Client: A leucine on a helical face of my target, kinesin light chain from Rotaria, sits ringed by nanobody side chains from both loops and framework.

The target sequence is: MGEYSKALSSYERSLEIRTIALPPNHPDLASDYNNIGVVYNNMGEYSKALSSHERSLEIKKIALPPNHPDLAQSYNNIGLVYDNMGEYLKALAYYEKAQVIWKKSLP

The starting nanobody is: QWQLVESGGGLVQAGGSLRLSCTASGFSLSLYLVGWYRQTAGNEREWVAFISTGGRTSYADSVKGRFTISRDNAKNTVYLQMNSLKPEDTAVYYCAAVTVEDPDDIHWGQGTPVTVSS

Co-folded model of the target and the binder:
């Protein structure tokens, strides 16, 4: 538990610094929100994990084309949170959404 | 109107079988992932099984080898075949459907009660 708290503090500091230094919706902010979401999911803080991953996804939707693999990663991460919550049908729908995008991103 | 309607529930002796149906009206179930859930009084709904649009299936550990989910897109229906029923399978059974396009919009049926007597 201490390693999650330390990781969370590090990512939140990075987010604070980058929010000042970067334009709104910069892709590095999406990376910070993704990392925060992963830590919250590992801590069992599922509501906070979902909020963080959804913010990351929102930024990526603005910054990236609609079939970019990083969008699929966000959908997969949201699916993982729902899976841990026992929301299995919703989790599977998100996993399948990620798979559709990944298949379209292949050369 | 969009509806999912479960049927096929009832009273059955332990060791017996039932087949539940989940039929959609007002929309095509072929584009939906469909799941079965069950609920006992005072508890949250428990996932039982799902079937993807492509026919891939998955089951909760408590029902593996006893329950089979299947779909018949021509009848707009998903089935749950329940064999070797146990008293702990007693619950209200619900079907739920969701699309890949809108994973947050889950459509629920009204439920069909199943009672397994010892």
């Amino acid at each position: 538990m201490g390693e999650y708290s330390k990781a969370l503090s590090s990512y939140e500091r990075s987010l604070e610094i980058r929010t000042i230094a970067l334009p709104p919706n910069h892709p590095d902010l999406a990376s910070d929100y993704n990392n925060i979401g992963v830590v919250y999911n590992n801590m069992g803080e599922y509501s906070k994990a979902l909020s963080s991953h959804e913010r990351s996804l929102e930024i990526k939707k603005i910054a990236l084309p609609p079939n970019h693999p990083d969008l699929a990663q966000s959908y997969n991460n949201i699916g993982l949170v729902y899976d841990n919550m026992g929301e299995y049908l919703k989790a599977l729908a998100y996993y399948e959404k990620a798979q559709v995008i990944w298949k379209k991103s292949l050369p | 109107q969009w509806q999912l309607v479960e049927s096929g529930g009832g009273l059955v002796q332990a060791g017996g079988s039932l087949r539940l149906s989940c039929t959609a009206s007002g929309f095509s179930l072929s584009l939906y992932l469909v799941g079965w859930y069950r609920q006992t009084a005072g508890n949250e709904r428990e996932w039982v099984a799902f079937i993807s649009t492509g026919g891939r299936t998955s089951y909760a550990d408590s029902v593996k080898g006893r329950f089979t989910i299947s779909r018949d897109n021509a009848k707009n229906t998903v089935y749950l075949q329940m064999n070797s029923l146990k008293p702990e399978d007693t619950a209200v059974y619900y079907c739920a459907a969701v699309t890949v396009e809108d994973p947050d919009d889950i459509h629920w049926g009204q439920g069909t009660p199943v009672t397994v007597s010892s």

How do they meet?

Consultant: That is the target's Leu89, surrounded by the binder's Tyr37, Phe50 and Val98. The site runs from target Tyr88 to Lys97, with the binder's CDR3 loop covering much of it. All structures and outcomes here are computed predictions, with nothing measured at the bench. Numbering is sequential along each chain, not by an antibody scheme.

Client: With the starting nanobody as the incumbent, what does its mutation Gly54→Arg do?

Consultant: The predicted effect is neutral. Neither residue makes lasting contact with the target from this CDR2 position, and the incumbent stays.

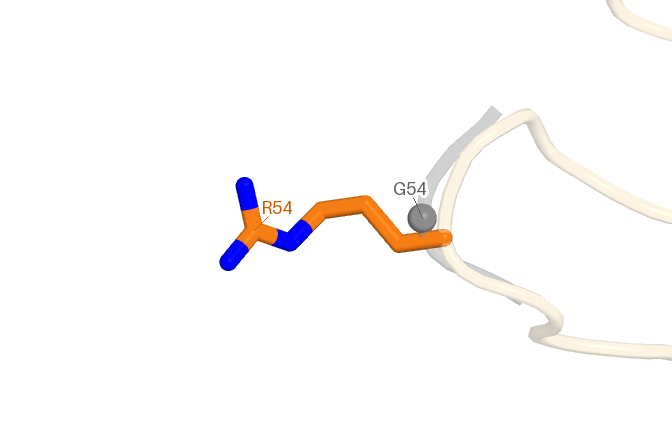
Gly54→Arg has no target residue near enough to draw; close-ups show old side chains in gray, new ones in orange and target residues in blue. These views use one predicted model apiece and draw its polar contacts as dashes; the discussion ignores those that don't recur across predictions.

Client: And Asp105→Glu, in CDR3?

Consultant: Essentially no change is predicted, so it isn't kept. Neither acid engages the target, although elsewhere binder Thr53 gains a hydrogen bond to target Glu96.

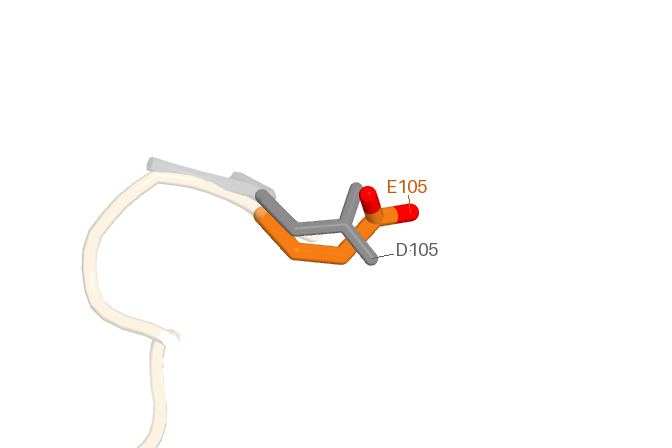
Asp105→Glu, with no target residue within drawing range.

Client: What about Leu33→Val in CDR1 with Ser52→Thr in CDR2?

Consultant: The predicted effect is negative. In the incumbent, Leu33 rests against target Leu92, Ala93 and Glu96, while Ser52 grazes that glutamate. The mutant cannot be placed reliably, so contacts don't tell us which mutation is responsible.

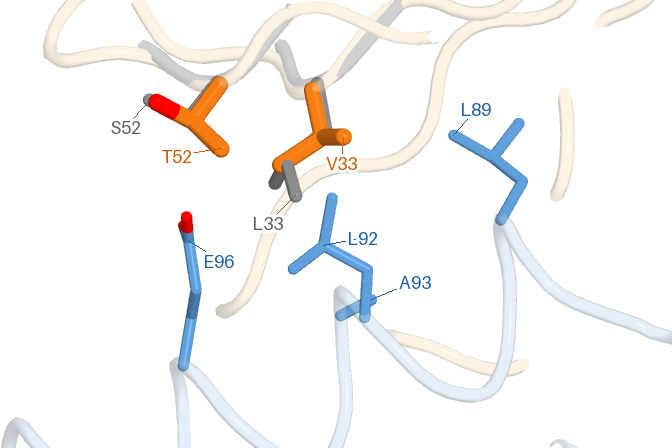
Leu33→Val and Ser52→Thr, with target Leu89, Leu92, Ala93 and Glu96.

Client: How does Val98→Ala fare in CDR3?

Consultant: It comes out neutral, and the incumbent stands. Valine touches target Leu89 and Ala93, whereas alanine reaches only Leu89. Gains elsewhere may compensate: binder Thr53 hydrogen-bonds to target Glu96, and binder Ile106 meets target Leu89.

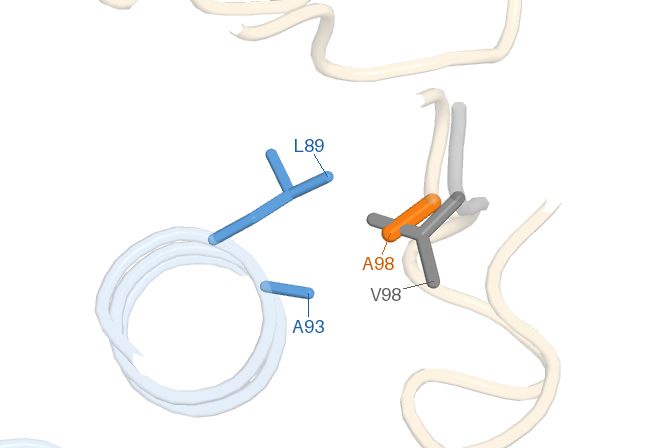
Val98→Ala beside target Leu89 and Ala93.

Client: Further along that loop, Pro103→Glu?

Consultant: That has a strongly negative predicted effect. Proline nestles against target Ala93, Tyr94 and Lys97, and the mutant has no dependable docking position. A flexible, charged side chain probably substitutes poorly for a compact ring that also restrains the loop.

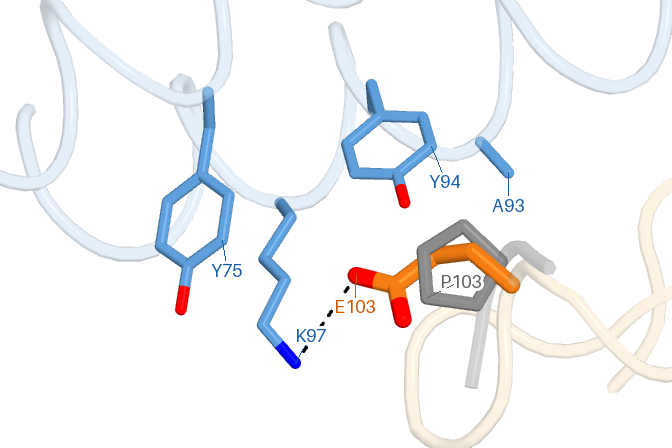
Pro103→Glu among target Tyr75, Ala93, Tyr94 and Lys97.

Client: What does Ser28→Asp do?

Consultant: Its predicted effect is negligible. This CDR1 position has no stable contact with the target before or after, and serine stays.

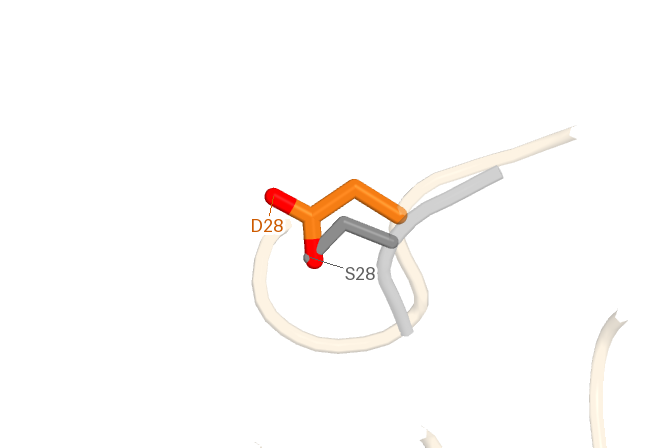
Ser28→Asp, with no target residue close enough to show.

Client: And reversing a charge, with Asp105→Arg?

Consultant: The prediction is neutral, leaving the incumbent in place. Like aspartate and glutamate, arginine finds no steady partner on the target, which may be why charge matters little here.

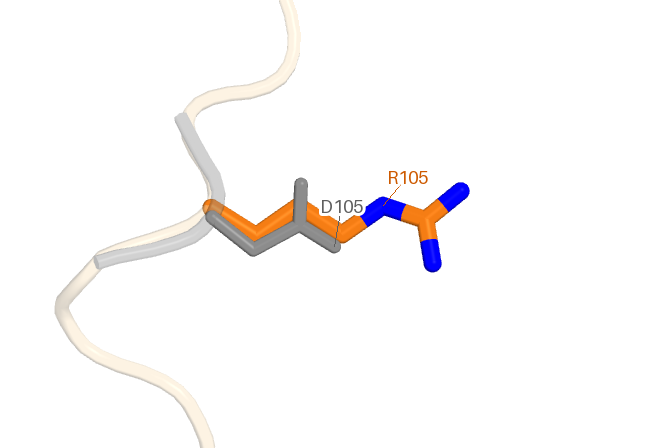
Asp105→Arg, with the target too distant to draw.

Client: Suppose Val98→Ala comes with Thr99→Ser.

Consultant: The predicted effect is positive, and this mutant becomes the incumbent. Ala98 keeps target Leu89 and gives up Ala93, which binder residue 99 only brushes in either form. Binder Thr53 now leans on and hydrogen-bonds to target Glu96, and binder Glu101 gains a backbone hydrogen bond to target Lys97. Since Val98→Ala alone is neutral, the serine appears to matter, by itself or in combination, perhaps by letting CDR3 settle differently.

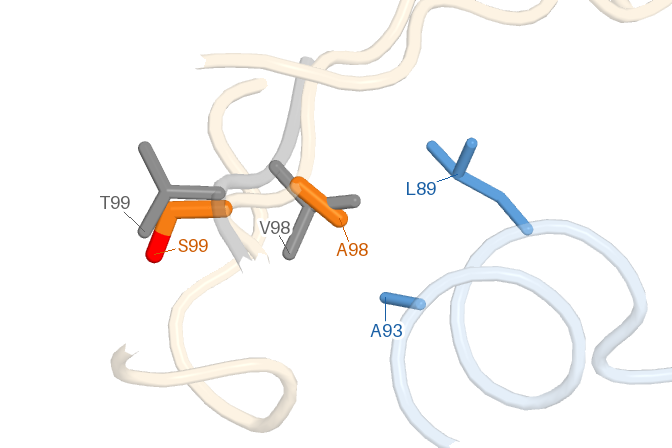
Val98→Ala and Thr99→Ser near target Leu89 and Ala93.

Client: From there, Thr53→Lys with Asp104→Trp?

Consultant: A large negative effect is predicted. The pair replaces the threonine bonded to target Glu96 and an aspartate that touches and hydrogen-bonds to target Tyr94, albeit near the like charge of target Glu54. No trustworthy arrangement emerges, and this mutant cannot separate the two mutations.

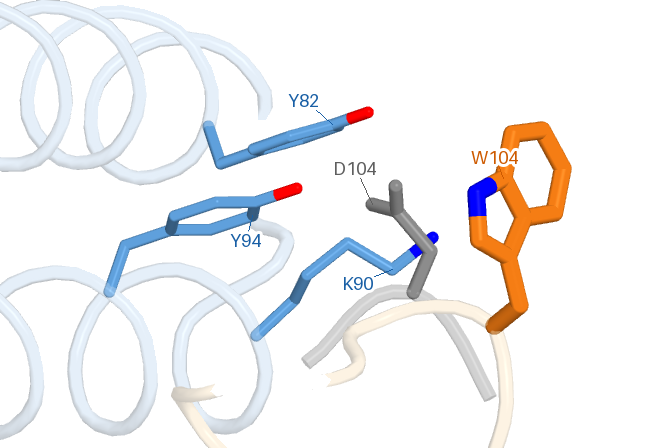
Asp104→Trp, with the mutant laid onto the incumbent's pose, beside target Tyr82, Lys90 and Tyr94.

Client: What about Thr53→His alone?

Consultant: Here the predicted effect is negative. Histidine preserves threonine's packing and hydrogen bond with target Glu96, but binder Val100 loses its backbone hydrogen bond to target Lys97. Accommodating the ring in CDR2 may shift the neighbouring interface.

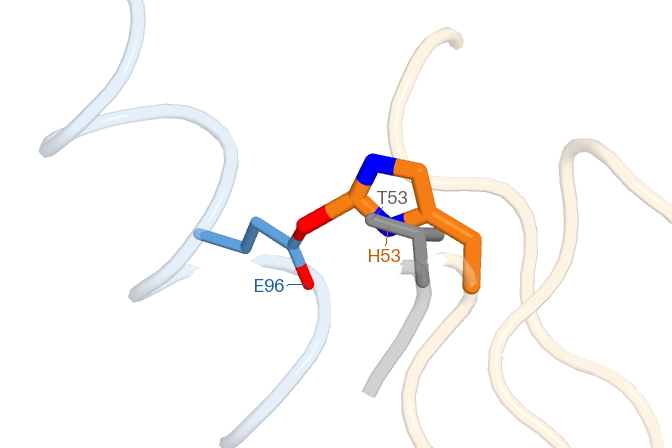
Thr53→His beside target Glu96.

Client: And Leu33→Val by itself?

Consultant: Its predicted effect is positive, so it joins Ala98 and Ser99 in the incumbent. Leucine contacts target Leu92 and Ala93, and valine adds Leu89. Binder Thr53 gains a backbone hydrogen bond to target Glu96, though binder Val100 loses its own to target Lys97. The shorter, branched side chain seems to suit this hydrophobic patch. Its earlier setback could reflect the accompanying Ser52→Thr or the different CDR3.

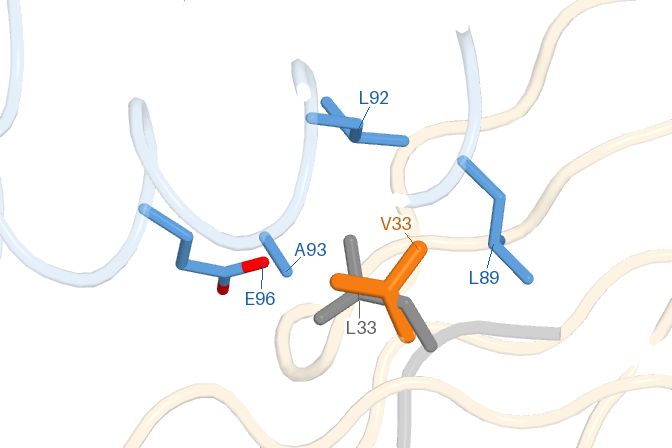
Leu33→Val with target Leu89, Leu92, Ala93 and Glu96.

Client: How does Asp104→Trp do on its own?

Consultant: The effect is predicted to be strongly negative. In this incumbent, aspartate forms a salt bridge with target Lys90 and both touches and hydrogen-bonds to target Tyr94. Tryptophan merely skims them, and the binder's framework Trp47 loses target Tyr88. Aromatic bulk apparently cannot replace a small acid's polar pairing.

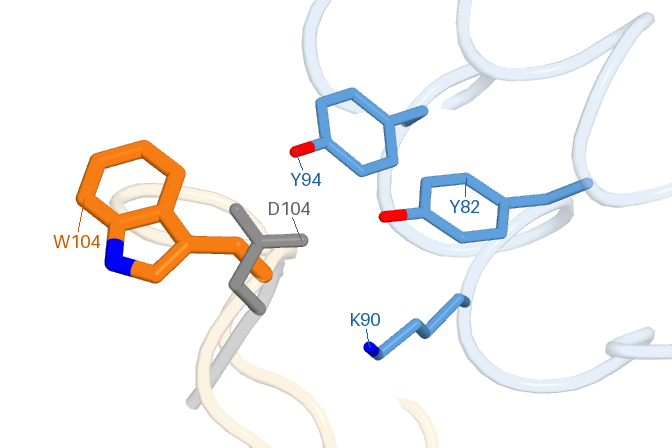
Asp104→Trp near target Tyr82, Lys90 and Tyr94.

Client: What happens with Gly35→Leu in CDR1 plus Ser52→Phe?

Consultant: On balance the prediction is neutral, and neither is kept. Both positions go from glancing contact to real packing, Leu35 against target Leu89 and Phe52 against target Leu92 and Glu96. Binder Gly54 also gains a backbone hydrogen bond to that glutamate. However, binder Val33 and Phe50 lose target Leu89, and binder Asp104 loses its hydrogen bond to target Tyr94, so gains and losses plausibly cancel.

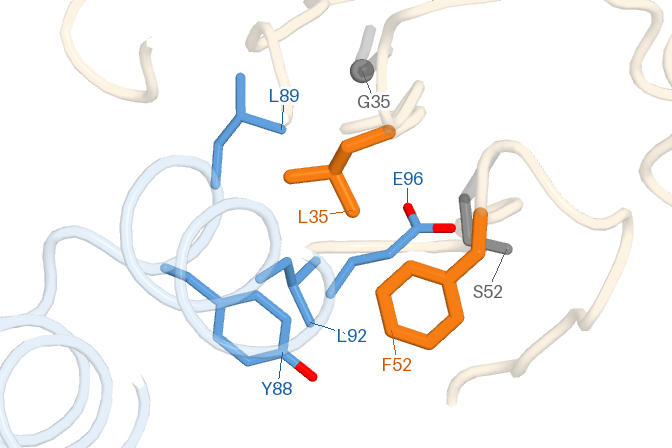
Ser52→Phe and Gly35→Leu with target Tyr88, Leu89, Leu92 and Glu96.

Client: And Gly54→Ala?

Consultant: No appreciable effect is predicted, so glycine remains. With or without the methyl group, this position hardly reaches target Glu96.

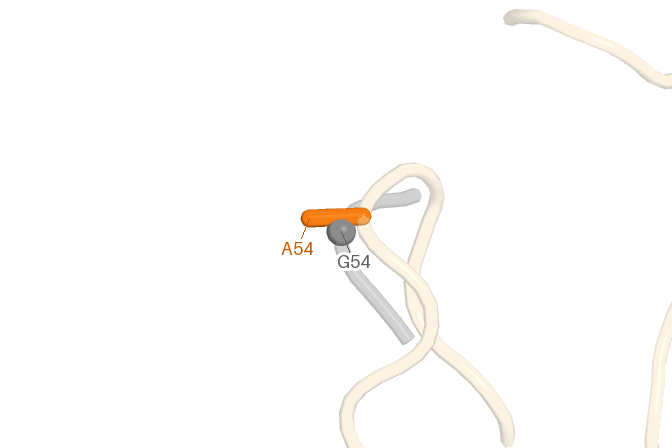
Gly54→Ala, with no target residue near enough to appear.

Client: What about Ser52→Gln?

Consultant: The prediction is positive, making this mutant the incumbent. Serine grazes target Glu96, and glutamine grazes target Leu92 as well. Such faint contacts don't explain the gain.

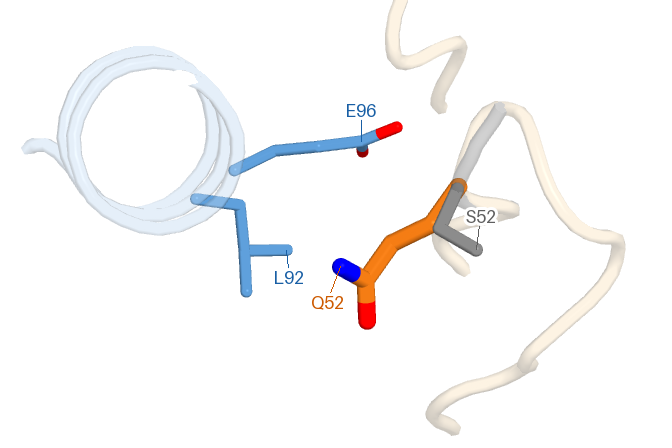
Ser52→Gln near target Leu92 and Glu96.

Client: How about Gly35→Glu together with Ala98→Leu?

Consultant: Their predicted effect is heavily negative. The incumbent's Ala98 sits against target Leu89, which its Gly35 just brushes, and the mutant has no reliable placement. Burying a charge or adding bulk beside that leucine could be responsible, but neither is isolated.

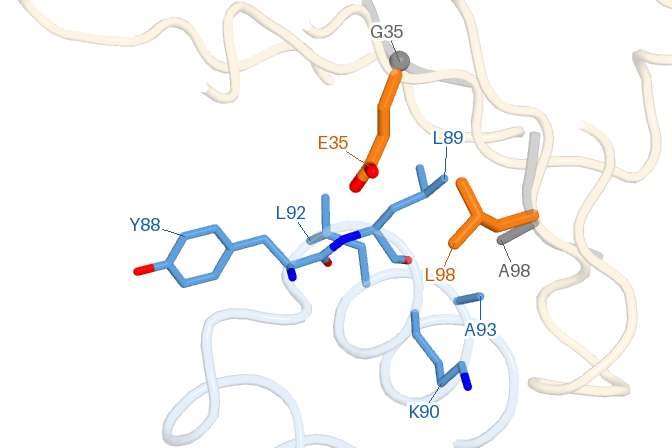
Ala98→Leu and Gly35→Glu, with the mutant laid onto the incumbent's pose, among target Tyr88, Leu89, Lys90, Leu92 and Ala93.

Client: And Gly54→Pro with Ala98→Arg?

Consultant: This pair has a large negative predicted effect, and the nanobody docks differently. Binder residue 98 leaves target Leu89 for Trp102, while binder residue 54 moves from the fringe of target Glu96 onto Leu80 and Asp83. Arginine may not fit the hydrophobic site, or proline may distort CDR2.

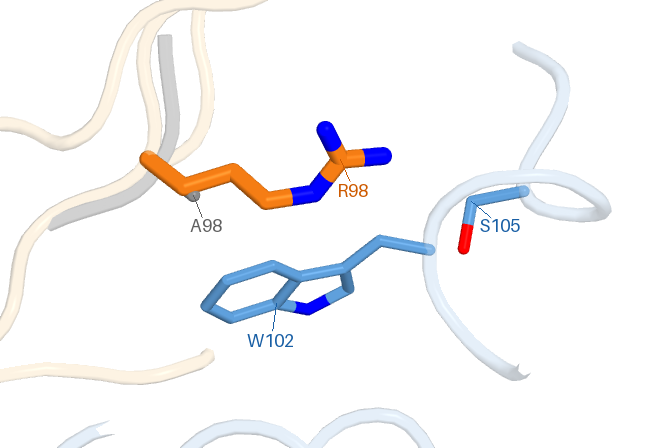
Ala98→Arg, with the incumbent laid onto the new pose, beside target Trp102 and Ser105.

Client: What does Pro103→Gly do?

Consultant: A negative effect is predicted. Proline's packing against target Ala93, Tyr94 and Lys97 gives way to faint contact with Lys90 and Tyr94, and binder Glu101 loses its backbone hydrogen bond to target Lys97. As with glutamate here, the ring's shape and stiffness are probably missed.

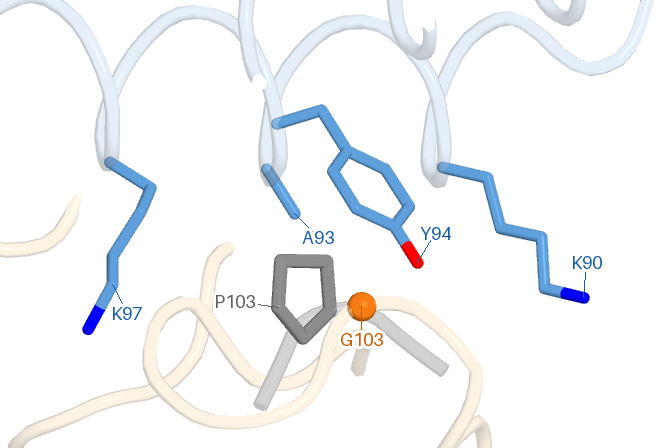
Pro103→Gly with target Lys90, Ala93, Tyr94 and Lys97.

Client: Which design is best overall?

Consultant: The incumbent carrying Leu33→Val, Ser52→Gln, Val98→Ala and Thr99→Ser. Relative to the start, the predicted effect is strongly positive, and the interface is modelled with confidence.

Its sequence is: QWQLVESGGGLVQAGGSLRLSCTASGFSLSLYVVGWYRQTAGNEREWVAFIQTGGRTSYADSVKGRFTISRDNAKNTVYLQMNSLKPEDTAVYYCAAASVEDPDDIHWGQGTPVTVSS

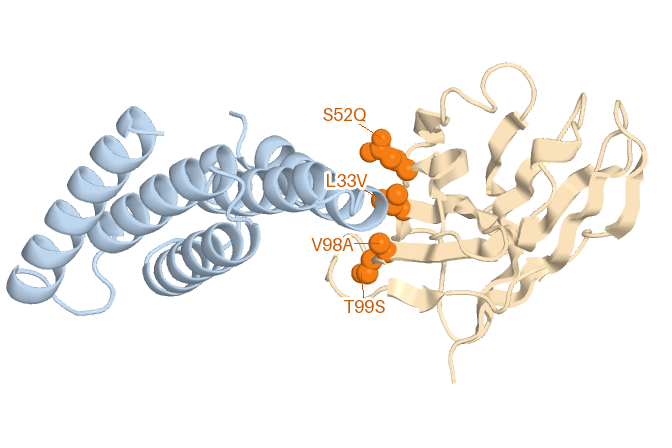
The whole final complex, with the target pale blue, the binder pale orange and side chains that differ from the start as orange spheres.

Client: So what does this target want from a binder?

Consultant: The predictions favor a close-fitting hydrophobic centre with polar partners around it. Target Tyr88, Leu89, Leu92 and Ala93 are covered by the binder's aromatic Tyr37, Trp47 and Phe50, which no mutant probes, and its compact Val33 and Ala98.

In CDR3, they favor proline at 103 against target Ala93, Tyr94 and Lys97, and aspartate at 104 to pair with target Lys90 and Tyr94. Binder Val100, Glu101 and Ile106 add packing or backbone bonding along those lysines. In CDR2, they prefer a small hydrogen-bonding threonine at 53, facing target Glu96, and glutamine at 52 for less clear reasons.

They argue against replacing binder Pro103 or putting rings at 53 or 104. Bulk at 98 and charge at 35 also look risky, though that evidence comes only from paired mutations. The single substitutions at binder positions 28, 54 and 105, which scarcely meet the target, offer no predicted gain.